# Tuning a helical minibinder against Pedomonas TonB

The target is the energy transducer TonB from Pedomonas, possibly just one domain of it. The site combines a charged helix with a neighboring strand and loops.

Target sequence: MVSNRFCRLLMKAMLLTGLPALAAPAQAADPWLKEAESRLATTRTYPRSAQVRKETGTAVLAVQVDGNGLITGYKVAQSSGSDILDREAERTLDRIGQFSPTANRQPRTATVRVTWPGPQDKLIN

Starting 94-residue minibinder: SAAERAENRAWARRLLAHIRRLNRQFREDLRELRARGAGADRDDYRDFFERYLDRLGGWRRAIRRSDIERADKRRLLREVRRSLRHVRRERRAA

The two are predicted to dock like this:
């Protein structure tokens, strides 16, 4: 049985030990996540106000889904550096509404990324 | 199967709760937006209403795609349509 004290302690320990395997190649192991990030990439728009300001970046969102893939909650875990792009990332999740069912049909939390590439991102390949 | 039908009914109940929670959040957020007075401009109101309309639209599509019982689907769609009408009414009044 996991208590609130245990969850809070686990969160603090992660902060003290530094960034978890965010830089690790976790992307290779999770086809559900790859599909979800693909849906974000194809559904997002580039707001005109961000285009005019030449704002680019990657928003990282923590997304809660149920076993059928229904999006039940989300928050911006790491800002893109642009309030406009962060809001568009959230609206993109709202428009999607539902990803594919989870592999085990159980609720999950997922960390998804959505990117508006800058000139450097296009050259880095 | 009986297990699948039971899970479908449970999902429908959870989604109804999500819709009702979203309606409460909409009313609370609108109150907060109005409390900002001149600190909330036309773009703030447009973005606020569009966010809720998008979310309700996404949930409506999820309900339509689901294989839940027909009676549950009709009930959920009525609730979402009621919510959409409420958001649209408030948008016109803003």
């Amino acid at each position: 049985m996991v208590s609130n004290r245990f969850c809070r302690l686990l969160m603090k320990a992660m902060l003290l030990t530094g960034l978890p395997a965010l830089a690790a190649p976790a992307q290779a192991a999770d086809p559900w996540l790859k599909e979800a990030e693909s849906r974000l990439a194809t559904t997002r728009t580039y707001p005109r106000s961000a285009q005019v300001r030449k704002e680019t970046g990657t928003a990282v969102l923590a997304v809660q889904v149920d076993g059928n893939g229904l999006i039940t909650g989300y928050k911006v875990a790491q800002s893109s550096g642009s309030d406009i792009l962060d809001r568009e990332a959230e609206r993109t999740l709202d428009r999607i509404g539902q990803f594919s069912p989870t592999a085990n049909r159980q609720p999950r939390t997922a960390t998804v990324r959505v990117t508006w590439p800058g000139p450097q991102d296009k050259l880095i390949n | 199967s009986a297990a699948e039908r039971a899970e479908n009914r449970a999902w429908a109940r959870r989604l109804l709760a999500h819709i009702r929670r979203l309606n409460r959040q909409f009313r609370e957020d609108l109150r907060e937006l109005r409390a900002r007075g001149a600190g909330a401009d036309r773009d703030d109101y447009r973005d606020f209403f569009e966010r809720y309309l998008d979310r309700l639209g996404g949930w409506r599509r999820a309900i339509r795609r689901s294989d839940i019982e027909r009676a549950d689907k009709r009930r959920l769609l009525r609730e979402v349509r009621r919510s959409l009408r409420h958001v649209r009414r408030e948008r016109r009044a803003a």

The binder's first helix meets target Asp66, Asn68, Leu70 and Thr72, while its second lies mainly against Leu70, Tyr74 and the charged group Glu90, Arg91, Asp94 and Arg95. Every structure and outcome here is a computed prediction, with nothing measured at the bench.

## 1. Trp11Tyr + Gly58Ala

In the starting design, our first lead, Trp11 hydrogen-bonds to target Asp66 and rests against Asn68 and Leu70. Binder Gly58 grazes target Asp94, Arg95 and Gly97.

Trp11Tyr + Gly58Ala seems to diminish predicted affinity sharply. The candidate has no reliable placement on TonB, so contacts cannot tell us which mutation is responsible.

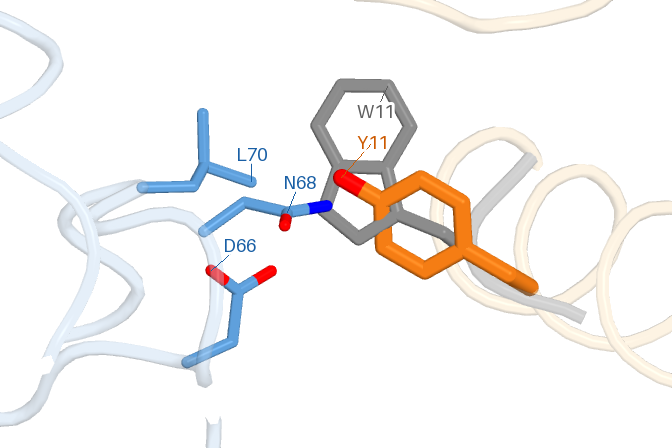
Trp11Tyr near target Asp66, Asn68 and Leu70, with the old side chain gray, the new one orange and target residues blue. Throughout, dashed lines are the polar contacts of just the one model drawn; the discussion ignores those that don't recur across predictions.

## 2. Asp54Glu + Arg61Asp

Binder Asp54 forms a salt bridge with target Arg91 and lies against Asp94 and Arg95. Binder Arg61 hydrogen-bonds to the Arg95 backbone.

Taken on its own, this pair appears to disfavor predicted binding, and the docking becomes uncertain. Aspartate cannot donate arginine's hydrogen bond, and the longer glutamate may misplace its charge.

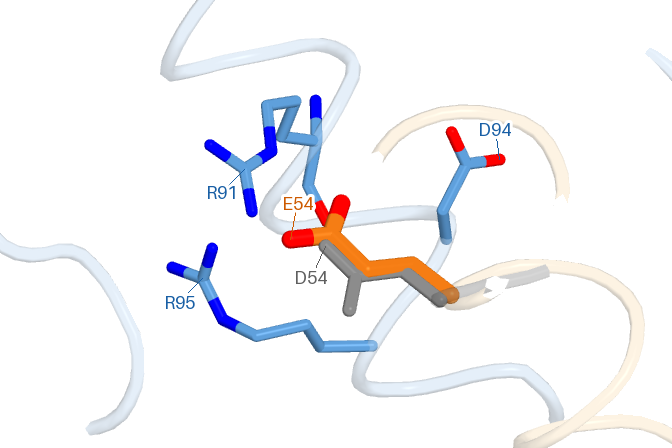
Asp54Glu beside target Arg91, Asp94 and Arg95.

## 3. Asp54Asn + Gly58Phe

This candidate neutralizes Asp54, the partner of target Arg91, and adds a ring where Gly58 skims the end of the target helix.

Following these mutations, the modelled complex shows severely impaired binding, with no trustworthy arrangement. Lost charge pairing, crowding by phenylalanine, or both could be responsible.

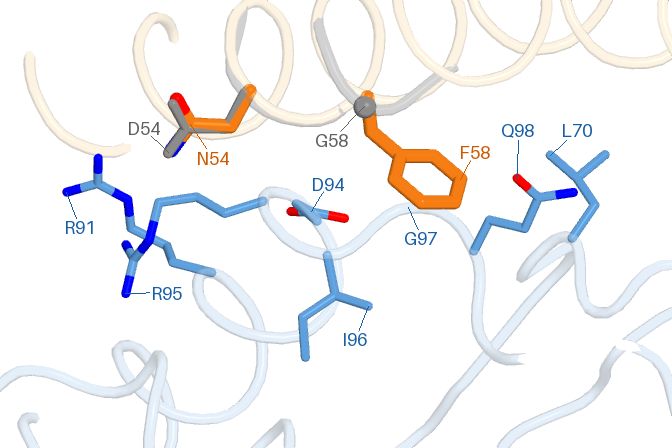
Gly58Phe and Asp54Asn with target Leu70, Arg91 and Asp94 through Gln98.

## 4. His18Gln + Glu50Phe

His18, on the first helix, sits against target Thr72. Glu50, on the second, leans on target Arg91 and pairs with its charge.

Predicted binding by this variant trails far behind that of the current lead. Its contacts are unresolved, though phenylalanine necessarily gives up the salt bridge, which may contribute.

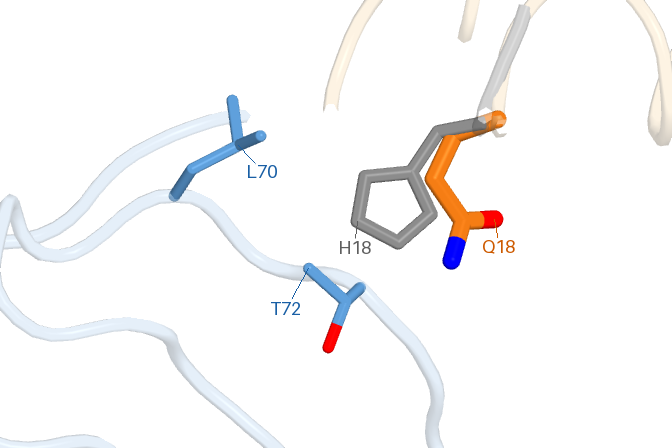
His18Gln near target Leu70 and Thr72.

## 5. Arg51Pro + Gly58Ala

Binder Arg51 hydrogen-bonds to target Tyr74 and forms a salt bridge with Glu90, while Gly58 makes only glancing contact.

Arg51Pro + Gly58Ala seems to cut computed affinity heavily, leaving no dependable binding mode. Proline is the natural suspect, since it removes both polar interactions and tends to disrupt helices.

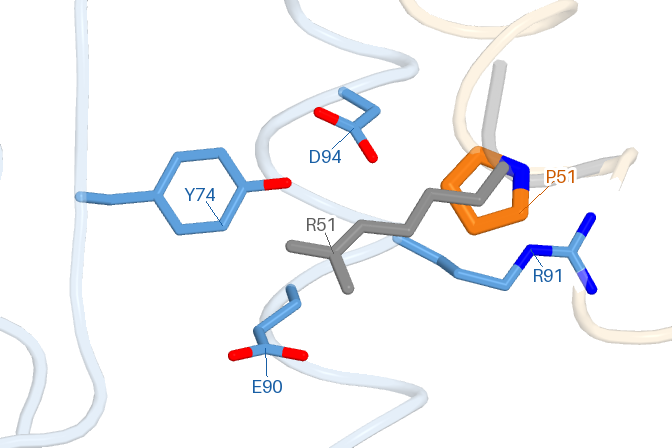
Arg51Pro with target Tyr74, Glu90, Arg91 and Asp94.

## 6. Glu50Thr + Ala62Gly

Both mutations shorten second-helix side chains: Glu50 pairs with target Arg91, and Ala62 rests on target Gln98.

Taken as a unit, they appear to disfavor modelled binding. The binder's position is unclear, but threonine lacks the charge, and glycine may loosen the helix while removing a small packing surface.

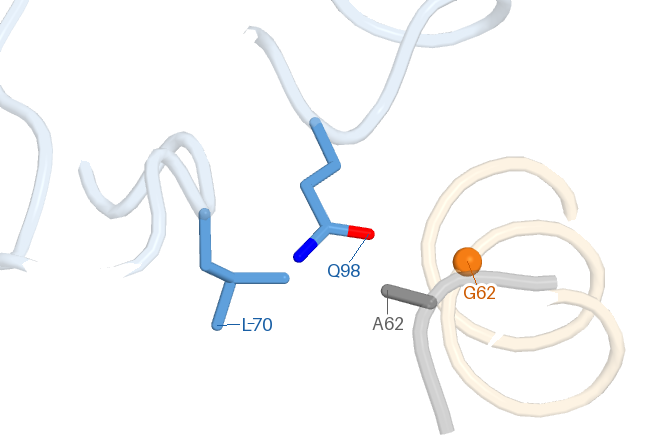
Ala62Gly near target Leu70 and Gln98.

## 7. Trp11His + Asp54Arg

Binder Trp11 covers the target loop at Asp66, Asn68 and Leu70, and binder Asp54 pairs with target Arg91.

Following Trp11His + Asp54Arg, the complex shows impaired predicted binding and no well-defined geometry. Arginine could be repelled by target Arg91 and Arg95, while histidine offers the loop less surface.

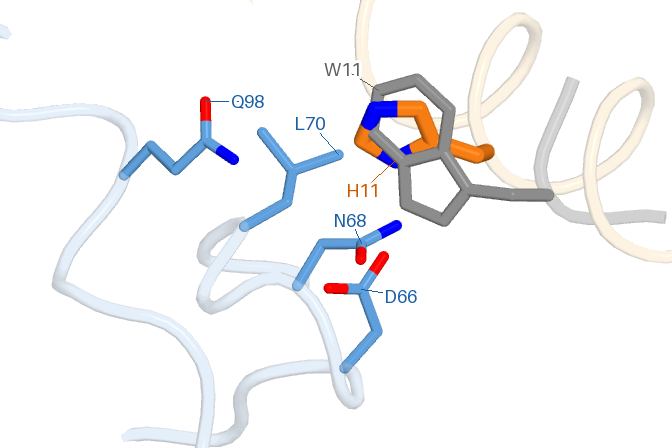
Trp11His with target Asp66, Asn68, Leu70 and Gln98.

## 8. Arg21Thr + Gly58Ala

Arg21, on the first helix, only just reaches target Thr72. Binder Gly58 brushes target Asp94, Arg95 and Gly97.

Predicted binding by this variant surpasses that of the starting design, making it the current lead. Thr21 has no lasting target contact, and Ala58 adds a light touch on target Ile96. The binder shifts, losing its Trp11 packing against Leu70 and its Asp54 salt bridge to Arg91.

These contacts do not explain the gain. Alanine may stabilize the second helix, but its effect cannot be separated from that of Thr21.

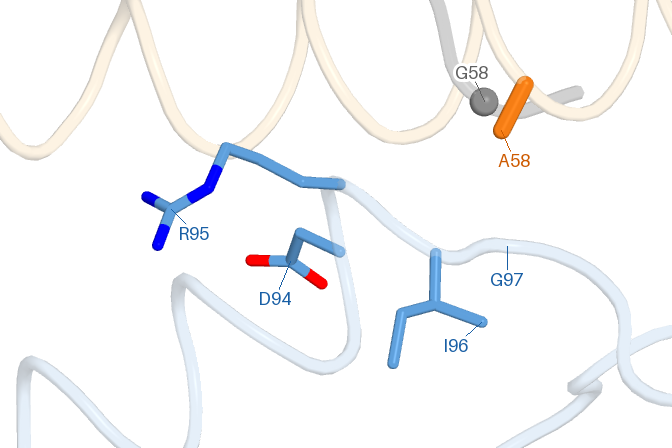
Gly58Ala beside target Asp94, Arg95, Ile96 and Gly97.

## 9. Glu50Tyr + Arg61Met

In the new lead, Glu50 still pairs with target Arg91, and Arg61 still hydrogen-bonds to the backbone of target Arg95.

Glu50Tyr + Arg61Met seems to lower predicted affinity greatly, and no convincing complex emerges. Tyrosine has no charge and methionine no side-chain donor, so losing two polar links is a plausible cause.

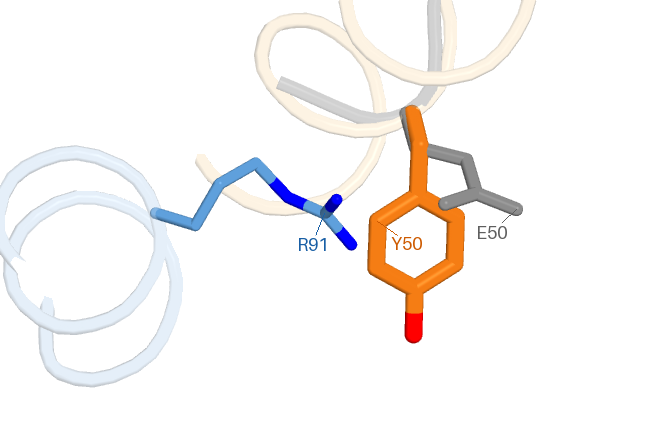
Glu50Tyr near target Arg91.

## 10. Asp47Pro + Glu50Gln

Asp47 and Glu50, a turn apart on the second helix, both form salt bridges with target Arg91.

Taken on its own, this pair appears to disfavor computed binding. Pro47 scarcely reaches Arg91, and Gln50 simply lies against it. As the binder shifts, its Asp54 regains the Arg91 bridge, but its Arg51 loses one to target Asp94. The net loss of charge pairing, perhaps with helix strain from proline, probably matters.

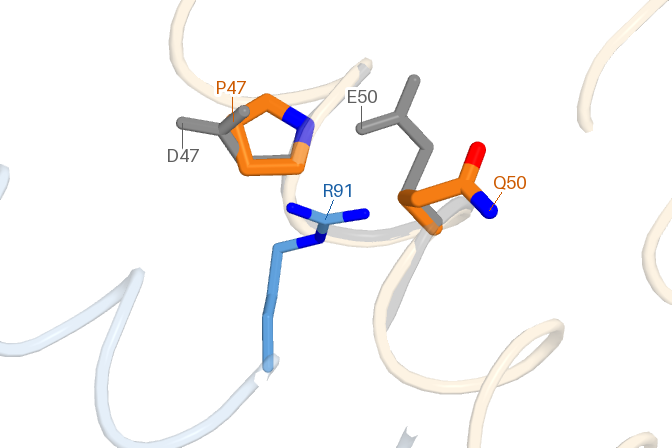
Glu50Gln and Asp47Pro around target Arg91.

## 11. His18Asn + Arg55Gln

Binder His18 rests on target Thr72, while binder Arg55 lies along target Asp94 and forms a salt bridge with it.

Following these mutations, the modelled complex shows much weaker binding and cannot be placed reliably. Glutamine is shorter than arginine and neutral, so losing the Asp94 pairing is a reasonable guess, although Asn18 may contribute.

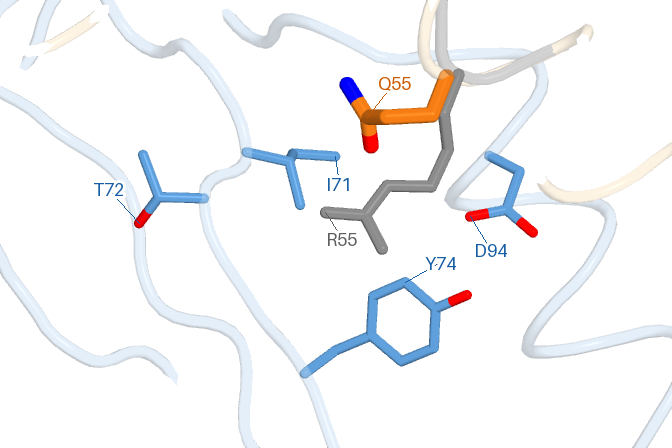
Arg55Gln with target Ile71, Thr72, Tyr74 and Asp94.

## 12. Arg51Gln + Asp54Tyr

The lead's Arg51 hydrogen-bonds to target Tyr74 and pairs with Asp94. Its Asp54 sits against target Asp94 and Arg95.

Predicted binding by this variant falls far short of the current lead's, with no credible docking. Removing two charges and adding a bulky ring probably suits the charged target helix poorly.

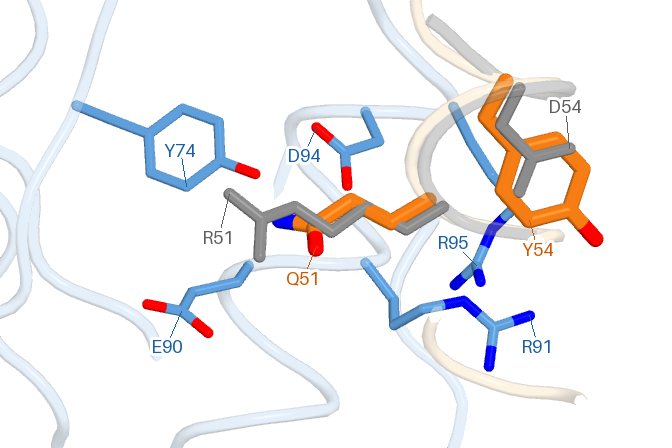
Arg51Gln and Asp54Tyr with target Tyr74, Glu90, Arg91, Asp94 and Arg95.

## 13. His18Leu + Trp59Phe

Binder His18 contacts target Thr72. Trp59, on the second helix, presses on target Leu70 and hydrogen-bonds to the Ile71 backbone.

His18Leu + Trp59Phe seems to enhance predicted affinity greatly, and this becomes the current lead. Phe59 keeps the Leu70 packing without the hydrogen bond, and Leu18 lightly touches Leu70 and Thr72. The binder shifts, and its Asp47 loses the bridge to target Arg91.

Two nonpolar side chains may fit better around Leu70, though the contacts alone do not account for so large a gain, and neither mutation is tested alone.

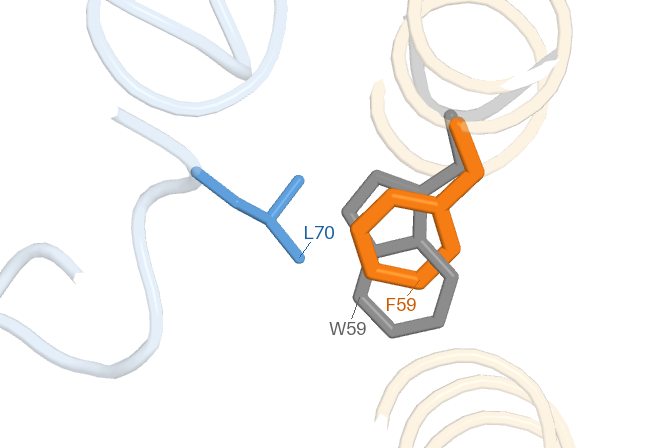
Trp59Phe beside target Leu70.

## 14. Trp11Tyr + Phe59His

Binder Trp11 now hydrogen-bonds to target Asp66 and leans on Asn68, while Phe59 covers target Leu70.

Taken together, these mutations appear to disfavor predicted binding strongly. In the shifted complex, Tyr11 keeps the Asp66 hydrogen bond, but His59 makes no persistent contact. A smaller, more polar ring is probably a poor partner for leucine.

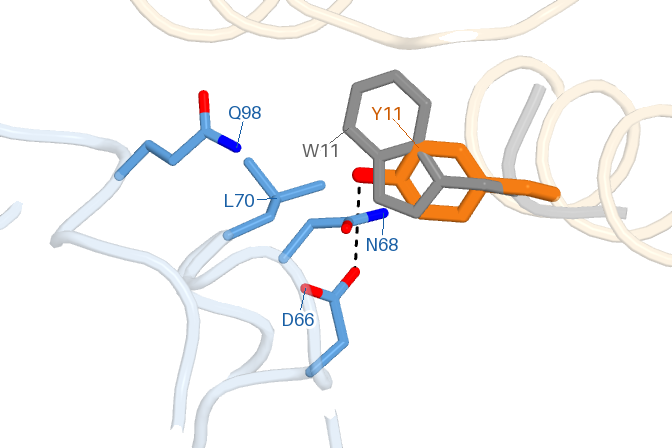
Trp11Tyr with target Asp66, Asn68, Leu70 and Gln98.

## 15. Gln25Phe + Arg51His

Gln25, on the first helix, grazes target Leu9, and binder Arg51 lies against target Arg91 in this lead.

Following Gln25Phe + Arg51His, the complex shows greatly impaired predicted binding. The binder docks differently, with Phe25 against target Glu90, Arg91 and Asp94, and His51 against Arg95. Losing arginine's reach and charge may undermine the original arrangement, while the new hydrophobic ring may encourage another.

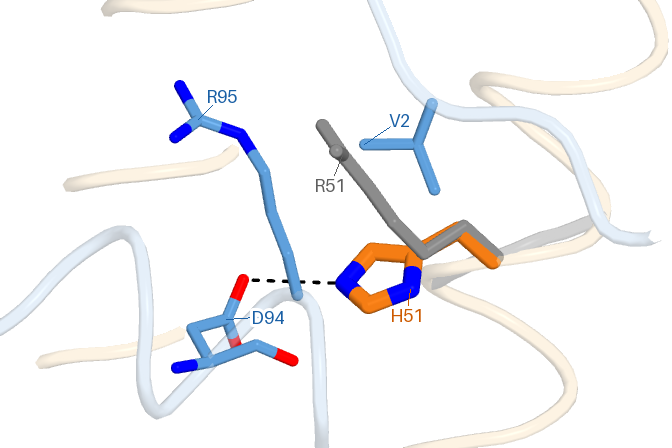
Arg51His with target Val2, Asp94 and Arg95.

## 16. Trp11Tyr + Asp67Gly

Binder Trp11 engages target Asp66 and Asn68. Asp67 lies in a binder loop with no regular target contact.

Predicted binding by this variant surpasses that of the current lead, which it replaces. Tyr11 hydrogen-bonds to Asp66 and nestles against both Asp66 and Asn68, while Gly67 stays off the interface.

Tyrosine may fit the target loop more closely, or glycine may relax the binder's own loop. Since candidate 14 shares this parent and Tyr11, its decline now points toward His59.

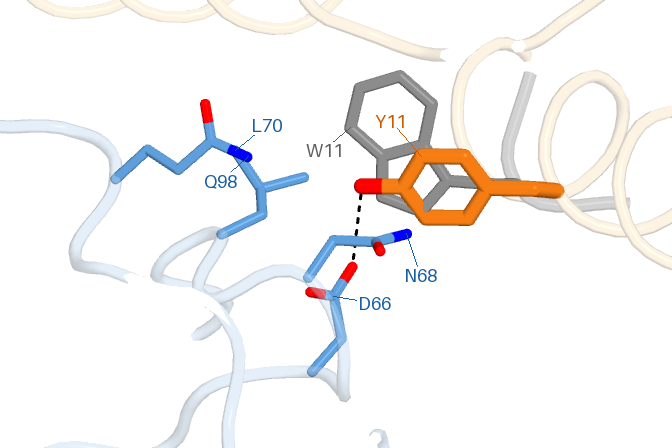
Trp11Tyr near target Asp66, Asn68, Leu70 and Gln98.

## 17. Asp41Ser + Ile68Val

Asp41 and Ile68 both occupy binder loops, and neither consistently touches TonB.

Asp41Ser + Ile68Val seems to diminish computed affinity drastically, leaving the docking unresolved. Interface contacts offer no explanation, though these loops may help position the helices.

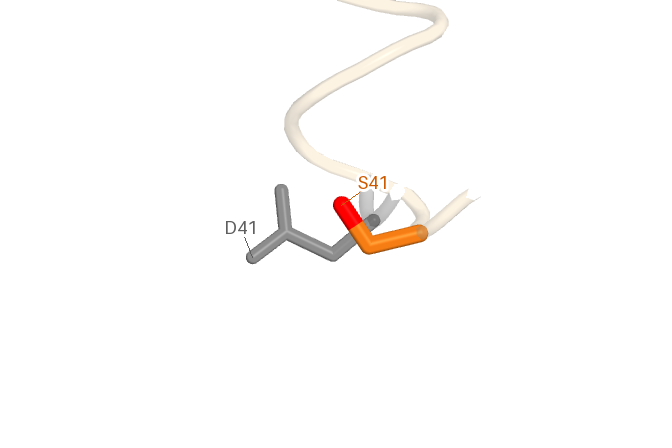
Asp41Ser, with no target residue close enough to draw.

## 18. Glu50Asp + Gly57Asp

On the second helix, Glu50 now only brushes target Arg91, and Gly57 has no stable target contact.

Taken on its own, this pair appears roughly neutral for predicted binding, so the current lead stays. Asp50 still just reaches Arg91 and Asp57 finds no steady partner, suggesting that both positions are peripheral in this lead.

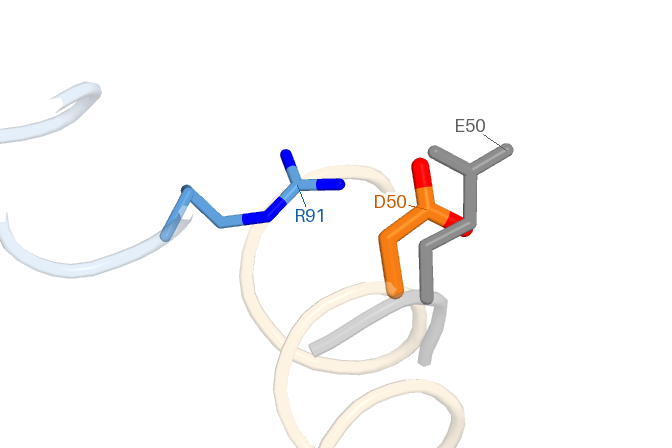
Glu50Asp near target Arg91.

## The resulting design and what TonB wants

The best design is candidate 16, carrying Trp11Tyr + His18Leu + Arg21Thr + Gly58Ala + Trp59Phe + Asp67Gly. Its predicted binding is far better than the starting design's, and its interface is modelled with confidence.

Final sequence: SAAERAENRAYARRLLALIRTLNRQFREDLRELRARGAGADRDDYRDFFERYLDRLGAFRRAIRRSGIERADKRRLLREVRRSLRHVRRERRAA

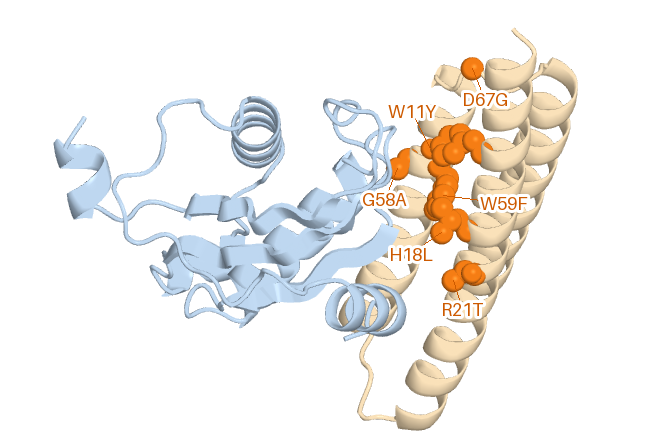
The whole final complex, with the target pale blue, the binder pale orange and side chains that differ from the start as orange spheres.

The predictions favor a second helix that complements the target's charges. Binder Arg51 forms salt bridges with target Glu90 and Asp94, and binder Arg55 pairs with Asp94 and hydrogen-bonds to Tyr74. Binder Asp54 pairs with target Arg91, and binder Arg61 hydrogen-bonds to the Arg95 backbone. Every candidate altering one of these four fares worse, though always alongside a second mutation.

Around target Leu70, the predictions favor nonpolar side chains, with binder Phe59 packing directly and Leu18 nearby. At target Asp66 and Asn68, they favor an aromatic hydrogen-bond donor such as binder Tyr11. Alanine is accommodated at binder position 58, and an acid is the safest choice at 50.

They argue against neutralizing or reversing the central charges, putting proline in the second helix, adding bulky rings at 54 or 58, or placing histidine at 59. Binder loops also deserve care, because mutations there can sharply reduce predicted binding even at positions with no steady hold on TonB.